# Fitting a nanobody to a DUF1488 family protein

The surface covered by this nanobody includes two helical stretches of the target and an adjoining loop, which together present aromatic, aliphatic and positively charged side chains. The target is a DUF1488 family protein from Caballeronia, possibly a single domain of it. All structures and binding outcomes here are computed predictions, and none is an experimental measurement.

Target sequence: MDIRISADAVVSGDSSFVIFDAHFRERSVQCSIARATLLQYVWAPSGASDAQLLKSFFDGRKRIEAIVCRKLLATQGEAVGLSMSDFAR

Starting nanobody: QVKLQESGGGLVQPGGSLRLSCASSVPVFSIDQMGWYRQAPGKQRELVAGIKEDGSTYYADSVKGRFTISRDDAKNTVFLQMNSLTTEDTAVYYCNAAILTAGDYYDYWGQGTQVTVSS

Residues are numbered sequentially along each chain, without an antibody numbering scheme. At the start, the binder's Q33, Y37, L47, K52 and Y58 surround target W43. Its third binding loop, CDR3, meets target R63, A66 and R70, while its framework residue W109 rests on target Y41.

Each round changes the parent sequence, meaning the best design so far, and is compared with it. Changes always refer to binder residues.

## Round 1: G35L

Binder G35, in CDR1, only grazes target W43. With leucine in its place, predicted affinity decreases sharply, and no reliable binding pose emerges. Glycine has no side chain, so it probably leaves room that the target's large indole ring needs.

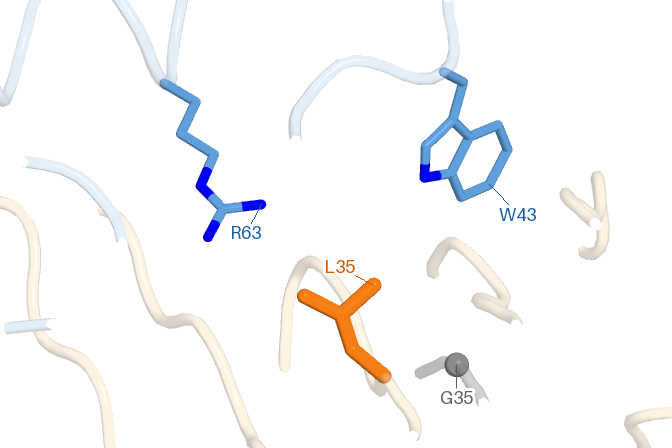
G35L near target W43 and R63, with the old residue in gray, the new one in orange and target residues in blue. The close-ups each come from a single predicted structure, whose polar contacts are dashed; a bond that most other predictions lack is treated as absent in the text.

## Round 2: Q33W/G50R/I51T/D104E

Binder Q33, in CDR1, hydrogen-bonds to the target's Y41 backbone and leans on W43. G50 and I51, in CDR2, brush W43, and D104, in CDR3, forms a salt bridge with target R70.

The predicted effect is strongly negative, leaving no trustworthy pose. Tryptophan and arginine may crowd W43, though four simultaneous changes prevent assigning blame.

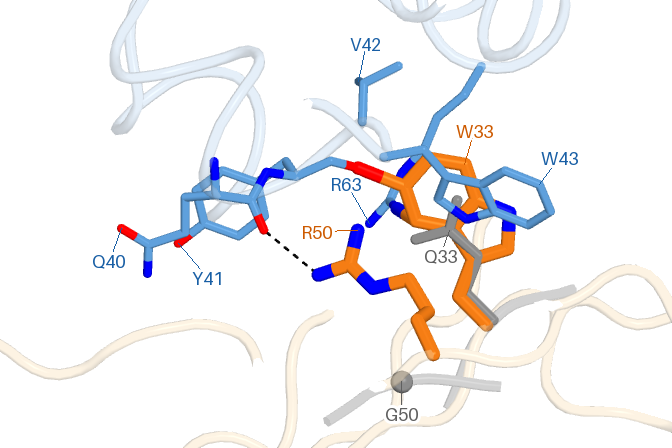
Q33W and G50R beside target Y41, V42, W43 and R63.

## Round 3: Q33T/G50V/Y58V/D104N

Binder Q33, G50 and D104 are changed again, along with Y58, a CDR2 residue lying against target W43. Predicted affinity decreases steeply, and the complex cannot be placed with confidence. Plausible costs include the branched valine at 50, the missing ring at 58 and the loss of the charge that pairs with target R70.

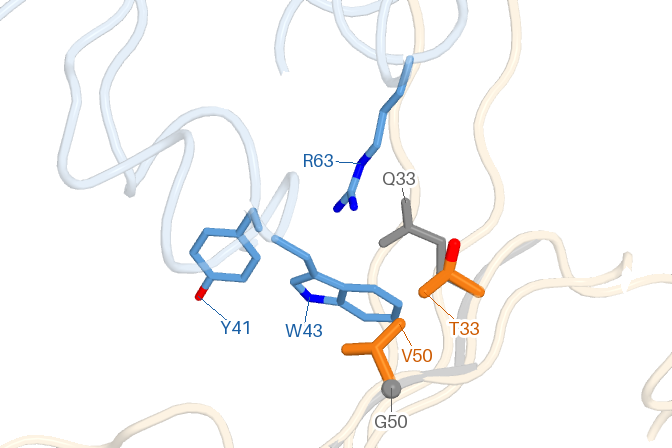
Q33T and G50V overlaid on the parent's pose, near target Y41, W43 and R63.

## Round 4: Q33M/Y58H/I99L/D107I

Binder Q33 and Y58 both flank target W43, with Q33 also bonding to the Y41 backbone. In CDR3, I99 has no steady target contact, and D107 forms a salt bridge with target R63.

The predicted effect is positive, and this becomes the parent sequence. M33 packs against target V42 and W43, H58 stays on W43, and L99 still makes no steady contact. I107 lies against target R63 and I67. Elsewhere, binder N96 gains a hydrogen bond to R63, Y105 reaches target K62, and W109 reaches A88, while Y37 stops packing on Q40.

Two polar interactions have given way to nonpolar packing, which may suit this surface: even arginine offers a hydrocarbon stem to lean on. This round alone cannot credit any one change.

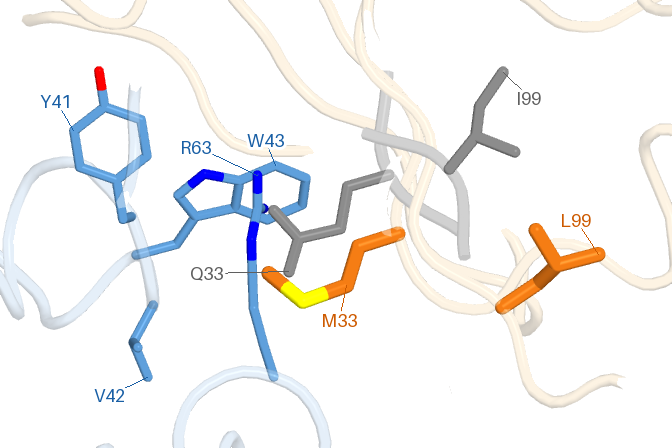
Q33M and I99L, with target Y41, V42, W43 and R63.

## Round 5: F29S/M33Q/Y106E/I107D

Binder F29 (CDR1) and Y106 (CDR3) lack steady target contacts. M33 covers target V42 and W43, and I107 covers R63 and I67.

Predicted affinity decreases. Q33 regains its bond to the Y41 backbone and D107 its salt bridge, while E106 skims target R70 and S29 makes no steady contact. Binder R45 and Y105 add backbone hydrogen bonds with target Q40 and R70, respectively, but N96 loses its bond to R63. The added polar contacts apparently do not repay what is lost.

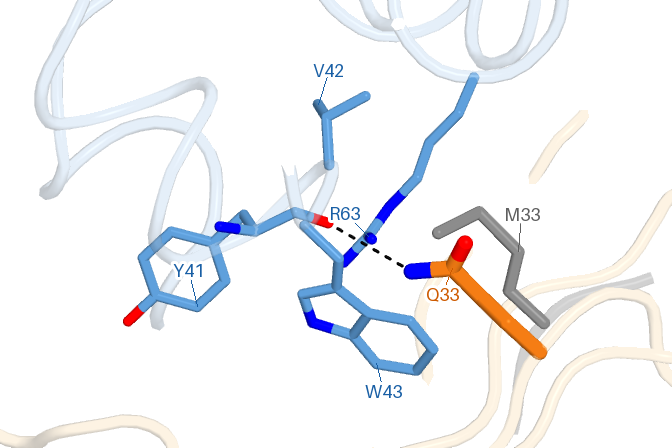
M33Q among target Y41, V42, W43 and R63.

## Round 6: S30I/M33Q/H58Y/I107D

Binder S30, in CDR1, has no steady partner. The other changes restore starting residues in place of M33 and H58, both on target W43, and I107, on R63 and I67.

The predicted effect is negative. I30 makes no steady contact and Y58 packs on W43. Q33 and D107 recover their polar contacts, binder R45 bonds to target Q40, and the N96 bond to R63 again disappears. The shared reversions in this round and the previous one point toward positions 33 and 107 without separating them.

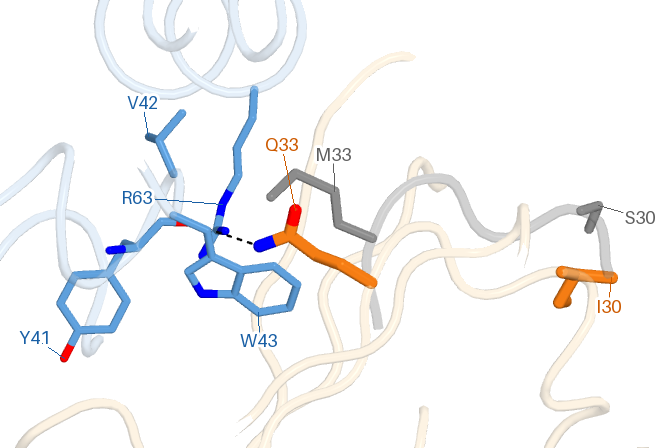
M33Q and S30I, with target Y41, V42, W43 and R63.

## Round 7: M33R/T101L

Binder M33 sits against target V42 and W43, whereas T101, in CDR3, has no lasting target contact. A large decrease in predicted affinity follows, with no dependable pose. Arginine at 33 is the likelier cause, since it would bring positive charge into a nonpolar contact near target R63, but it is not tested alone.

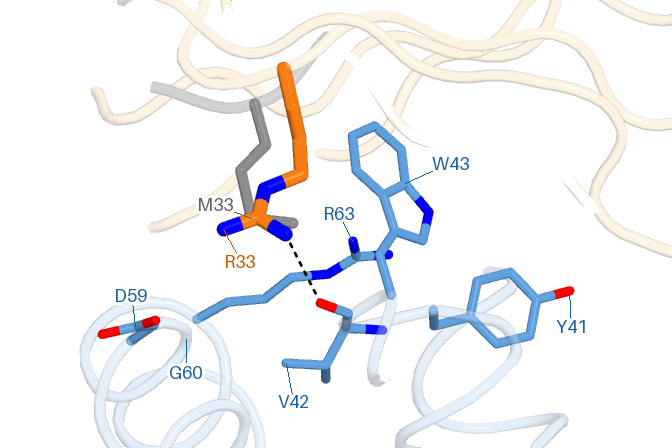
M33R near target Y41, V42, W43, D59 and R63.

## Round 8: I107F

Binder I107 rests on target R63 and I67. Phenylalanine here has a negative predicted effect. The ring keeps I67 but meets R70 in place of R63, and binder Y105 loses its packing on target A66. Both residues are hydrophobic, so shape probably matters: the larger, flat ring may disturb the neighboring fit.

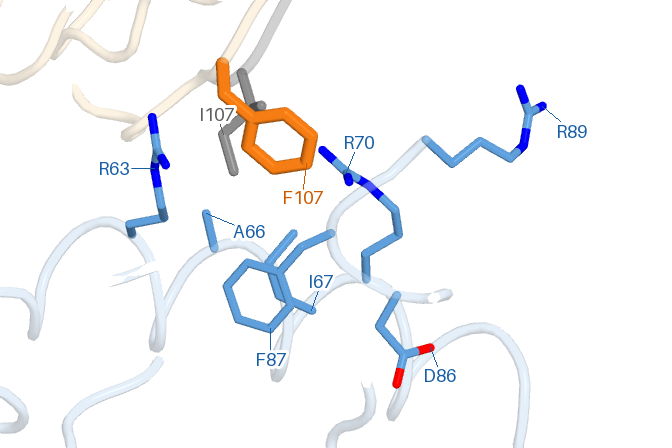
I107F beside target R63, A66, I67 and R70.

## Round 9: G50R/N96E/Y105Q/I107T

Binder G50 lightly touches target W43. In CDR3, N96 hydrogen-bonds to target R63, Y105 spans K62, R63 and A66, and I107 contacts R63 and I67.

The predicted effect is severely negative, and no credible pose remains. Crowding at 50 and reduced nonpolar surface at 105 and 107 are both possible reasons. Any attraction between E96 and target R63 is apparently too little to compensate.

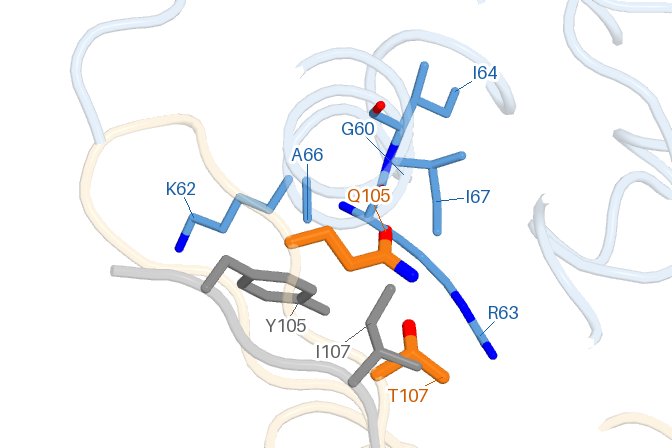
Y105Q and I107T overlaid on the parent's pose, near target K62, R63, A66 and I67.

## Round 10: T101I/A102L

Neither T101 nor A102, neighbors in the binder's CDR3, makes steady contact with the target. Predicted affinity increases, and both changes enter the parent sequence. I101 and L102 make no steady target contact either, so the contacts do not explain the gain. An influence on loop shape is one possibility.

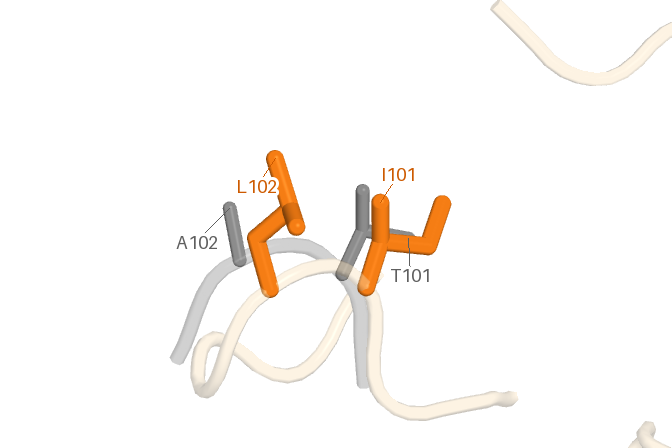
T101I and A102L, with no target residue close enough to be drawn.

## Round 11: M33Q

This time binder M33, packed against target V42 and W43, is changed alone. Predicted affinity decreases greatly, and the pose shifts.

Q33 still touches W43 and hydrogen-bonds to both the Y41 backbone and R63, but it does not pack on V42. Binder N96 loses its bond to R63, L47 loses its packing on target Q40, and Y105 trades target K62 for I67. This isolates the predicted advantage of methionine over glutamine. Its flexible, nonpolar chain probably fits V42 and W43 while leaving R63 available to N96.

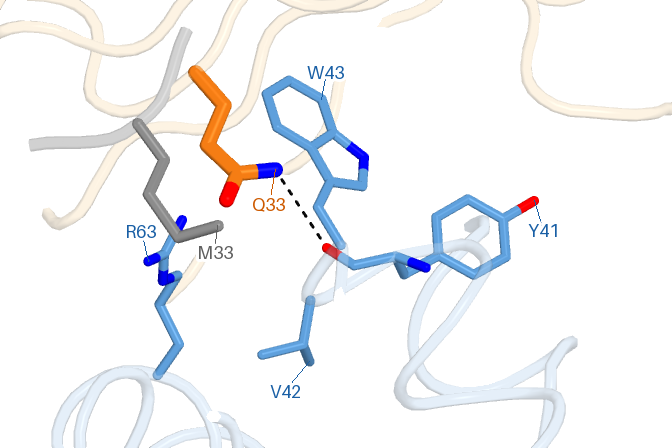
M33Q next to target Y41, V42, W43 and R63.

## Round 12: G50T/I107Y

Binder G50 lies at the edge of target W43, and I107 packs against R63 and I67. The pair has a large negative predicted effect and yields no reliable pose. Either change could be responsible: tyrosine resembles the phenylalanine of round 8, and threonine adds bulk where space may be scarce.

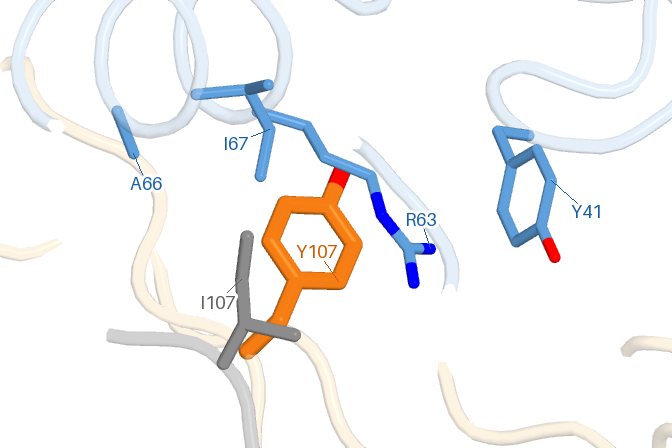
I107Y overlaid on the parent's pose, near target Y41, R63, A66 and I67.

## Round 13: L100E

Binder L100, in CDR3, has no steady target contact. With glutamate there, predicted affinity increases, and the change joins the parent sequence. E100 just reaches target K62, without a defined salt bridge. Its negative charge may complement this basic helix at a distance, though so light a contact is only a partial explanation.

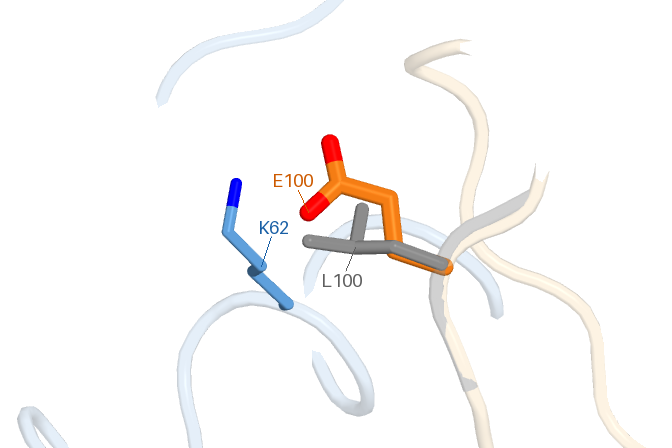
L100E and target K62.

## Round 14: G50H/H58R

Both binder positions border target W43, with G50 grazing it and H58 packing against it. Predicted affinity decreases drastically, and no convincing pose is found. Histidine at 50 may obstruct the indole, while arginine at 58 replaces a compact ring with a long, charged chain. Their contributions cannot be separated.

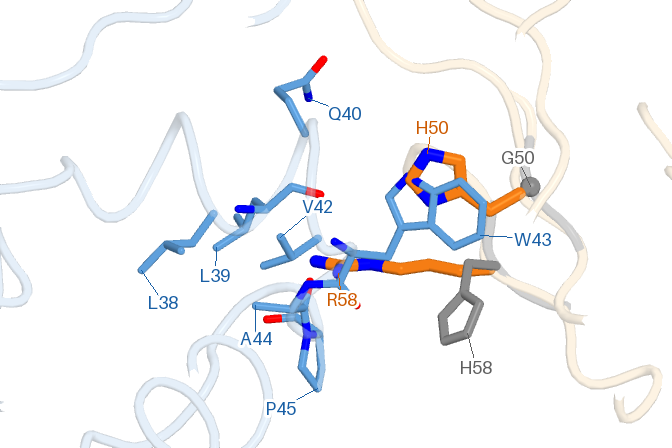
H58R and G50H overlaid on the parent's pose, near target Q40, V42, W43 and P45.

## Round 15: A98V/E100I/Y105S/I107V

All four changes fall in the binder's CDR3. A98 brushes target R63 and E100 brushes K62, while Y105 and I107 together cover K62, R63, A66 and I67.

The predicted effect is strongly negative, with the binding pose left uncertain. Shrinking 105 and 107 probably strips packing from the helix, and removing the charge at 100 may add to the cost.

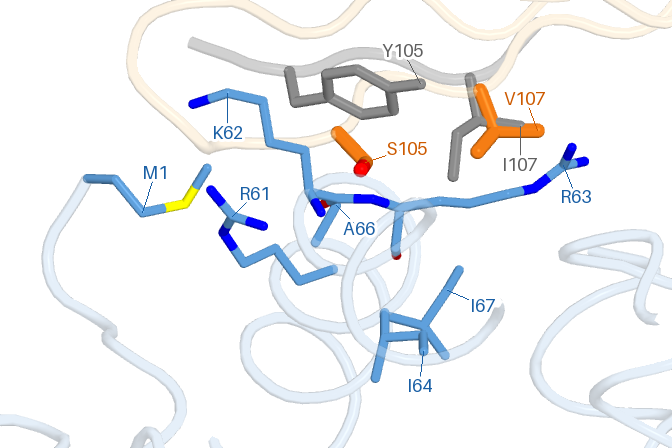
Y105S and I107V overlaid on the parent's pose, near target K62, R63, A66 and I67.

## Round 16: L102A/I107D

Binder L102 has no steady target contact, and I107 leans on target R63 and I67. Returning both to their starting residues decreases predicted affinity.

D107 restores the salt bridge with R63 but gives up I67. Binder A98 now packs on R63, Y105 loses target A66, and A102 makes no steady contact. Packing again seems preferable to charge pairing at 107, although the change at 102 may share responsibility.

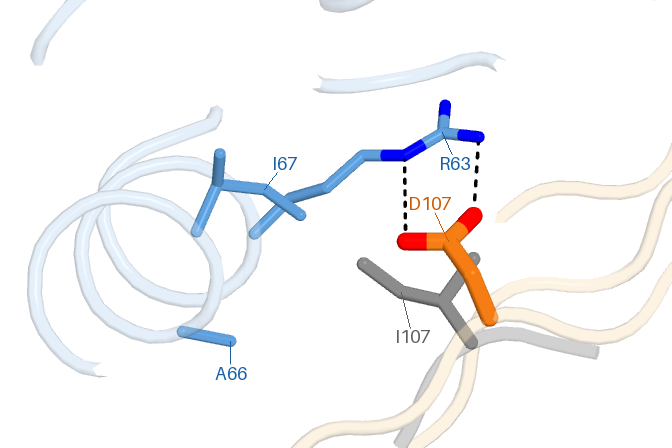
I107D beside target R63, A66 and I67.

## Round 17: K52W

Binder K52, in CDR2, lies against target W43. Tryptophan here causes a large decrease in predicted affinity, and no confident placement survives. Two indoles can stack well in principle, but this site may accommodate lysine's slender, flexible chain more easily than a rigid double ring.

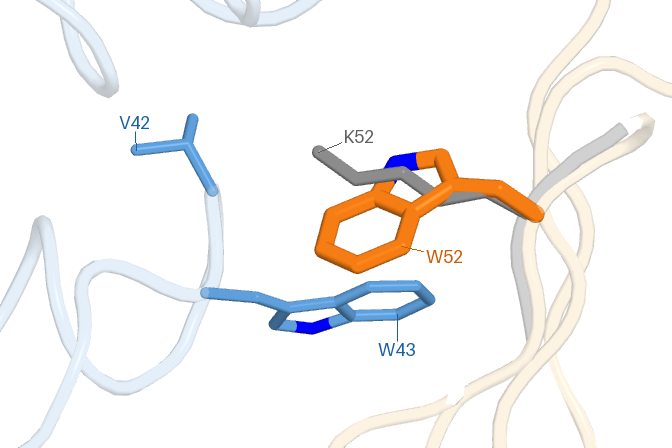
K52W overlaid on the parent's pose, near target V42 and W43.

## The final design

The best design is the parent sequence established in round 13, carrying Q33M/Y58H/I99L/L100E/T101I/A102L/D107I. Its predicted affinity is far higher than that of the start, and its interface is modelled with confidence.

Final nanobody: QVKLQESGGGLVQPGGSLRLSCASSVPVFSIDMMGWYRQAPGKQRELVAGIKEDGSTHYADSVKGRFTISRDDAKNTVFLQMNSLTTEDTAVYYCNAALEILGDYYIYWGQGTQVTVSS

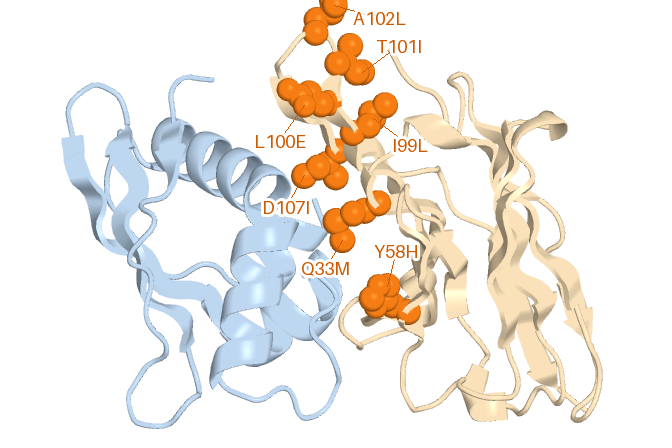
The final complex, with the target in pale blue, the binder in pale orange and side chains that differ from the start as orange spheres.

## What the predictions favor for this target

Around target W43, the predictions favor a close-fitting cradle formed by binder M33, Y37, L47, K52 and H58. Position 33 does best with flexible, nonpolar methionine, which also covers V42. Position 52 prefers lysine to tryptophan, and both tyrosine and histidine provide a ring for packing at 58. Glycine is the safest choice at 35 and 50. Every variant enlarging either loses its pose, although 50 is never changed alone.

Along the target's K62–I67 stretch, the favored arrangement is an aromatic Y105, a branched aliphatic I107 and an N96 that hydrogen-bonds to R63. Glutamate beats leucine at 100, near K62. The I101/L102 pair also helps in the predictions, for reasons the contacts leave open.

The binder's framework completes the modelled interface. Y37 and L47 hydrogen-bond with target Q40, D61 bonds to S46, and W109 packs on Y41 and A88 while bonding to the R89 backbone. These binder positions are never varied, so their preferences remain untested.

The predictions argue against added bulk around target W43, aromatic rings at binder position 107, and trading the nonpolar packing at 33 or 107 for a hydrogen bond or salt bridge.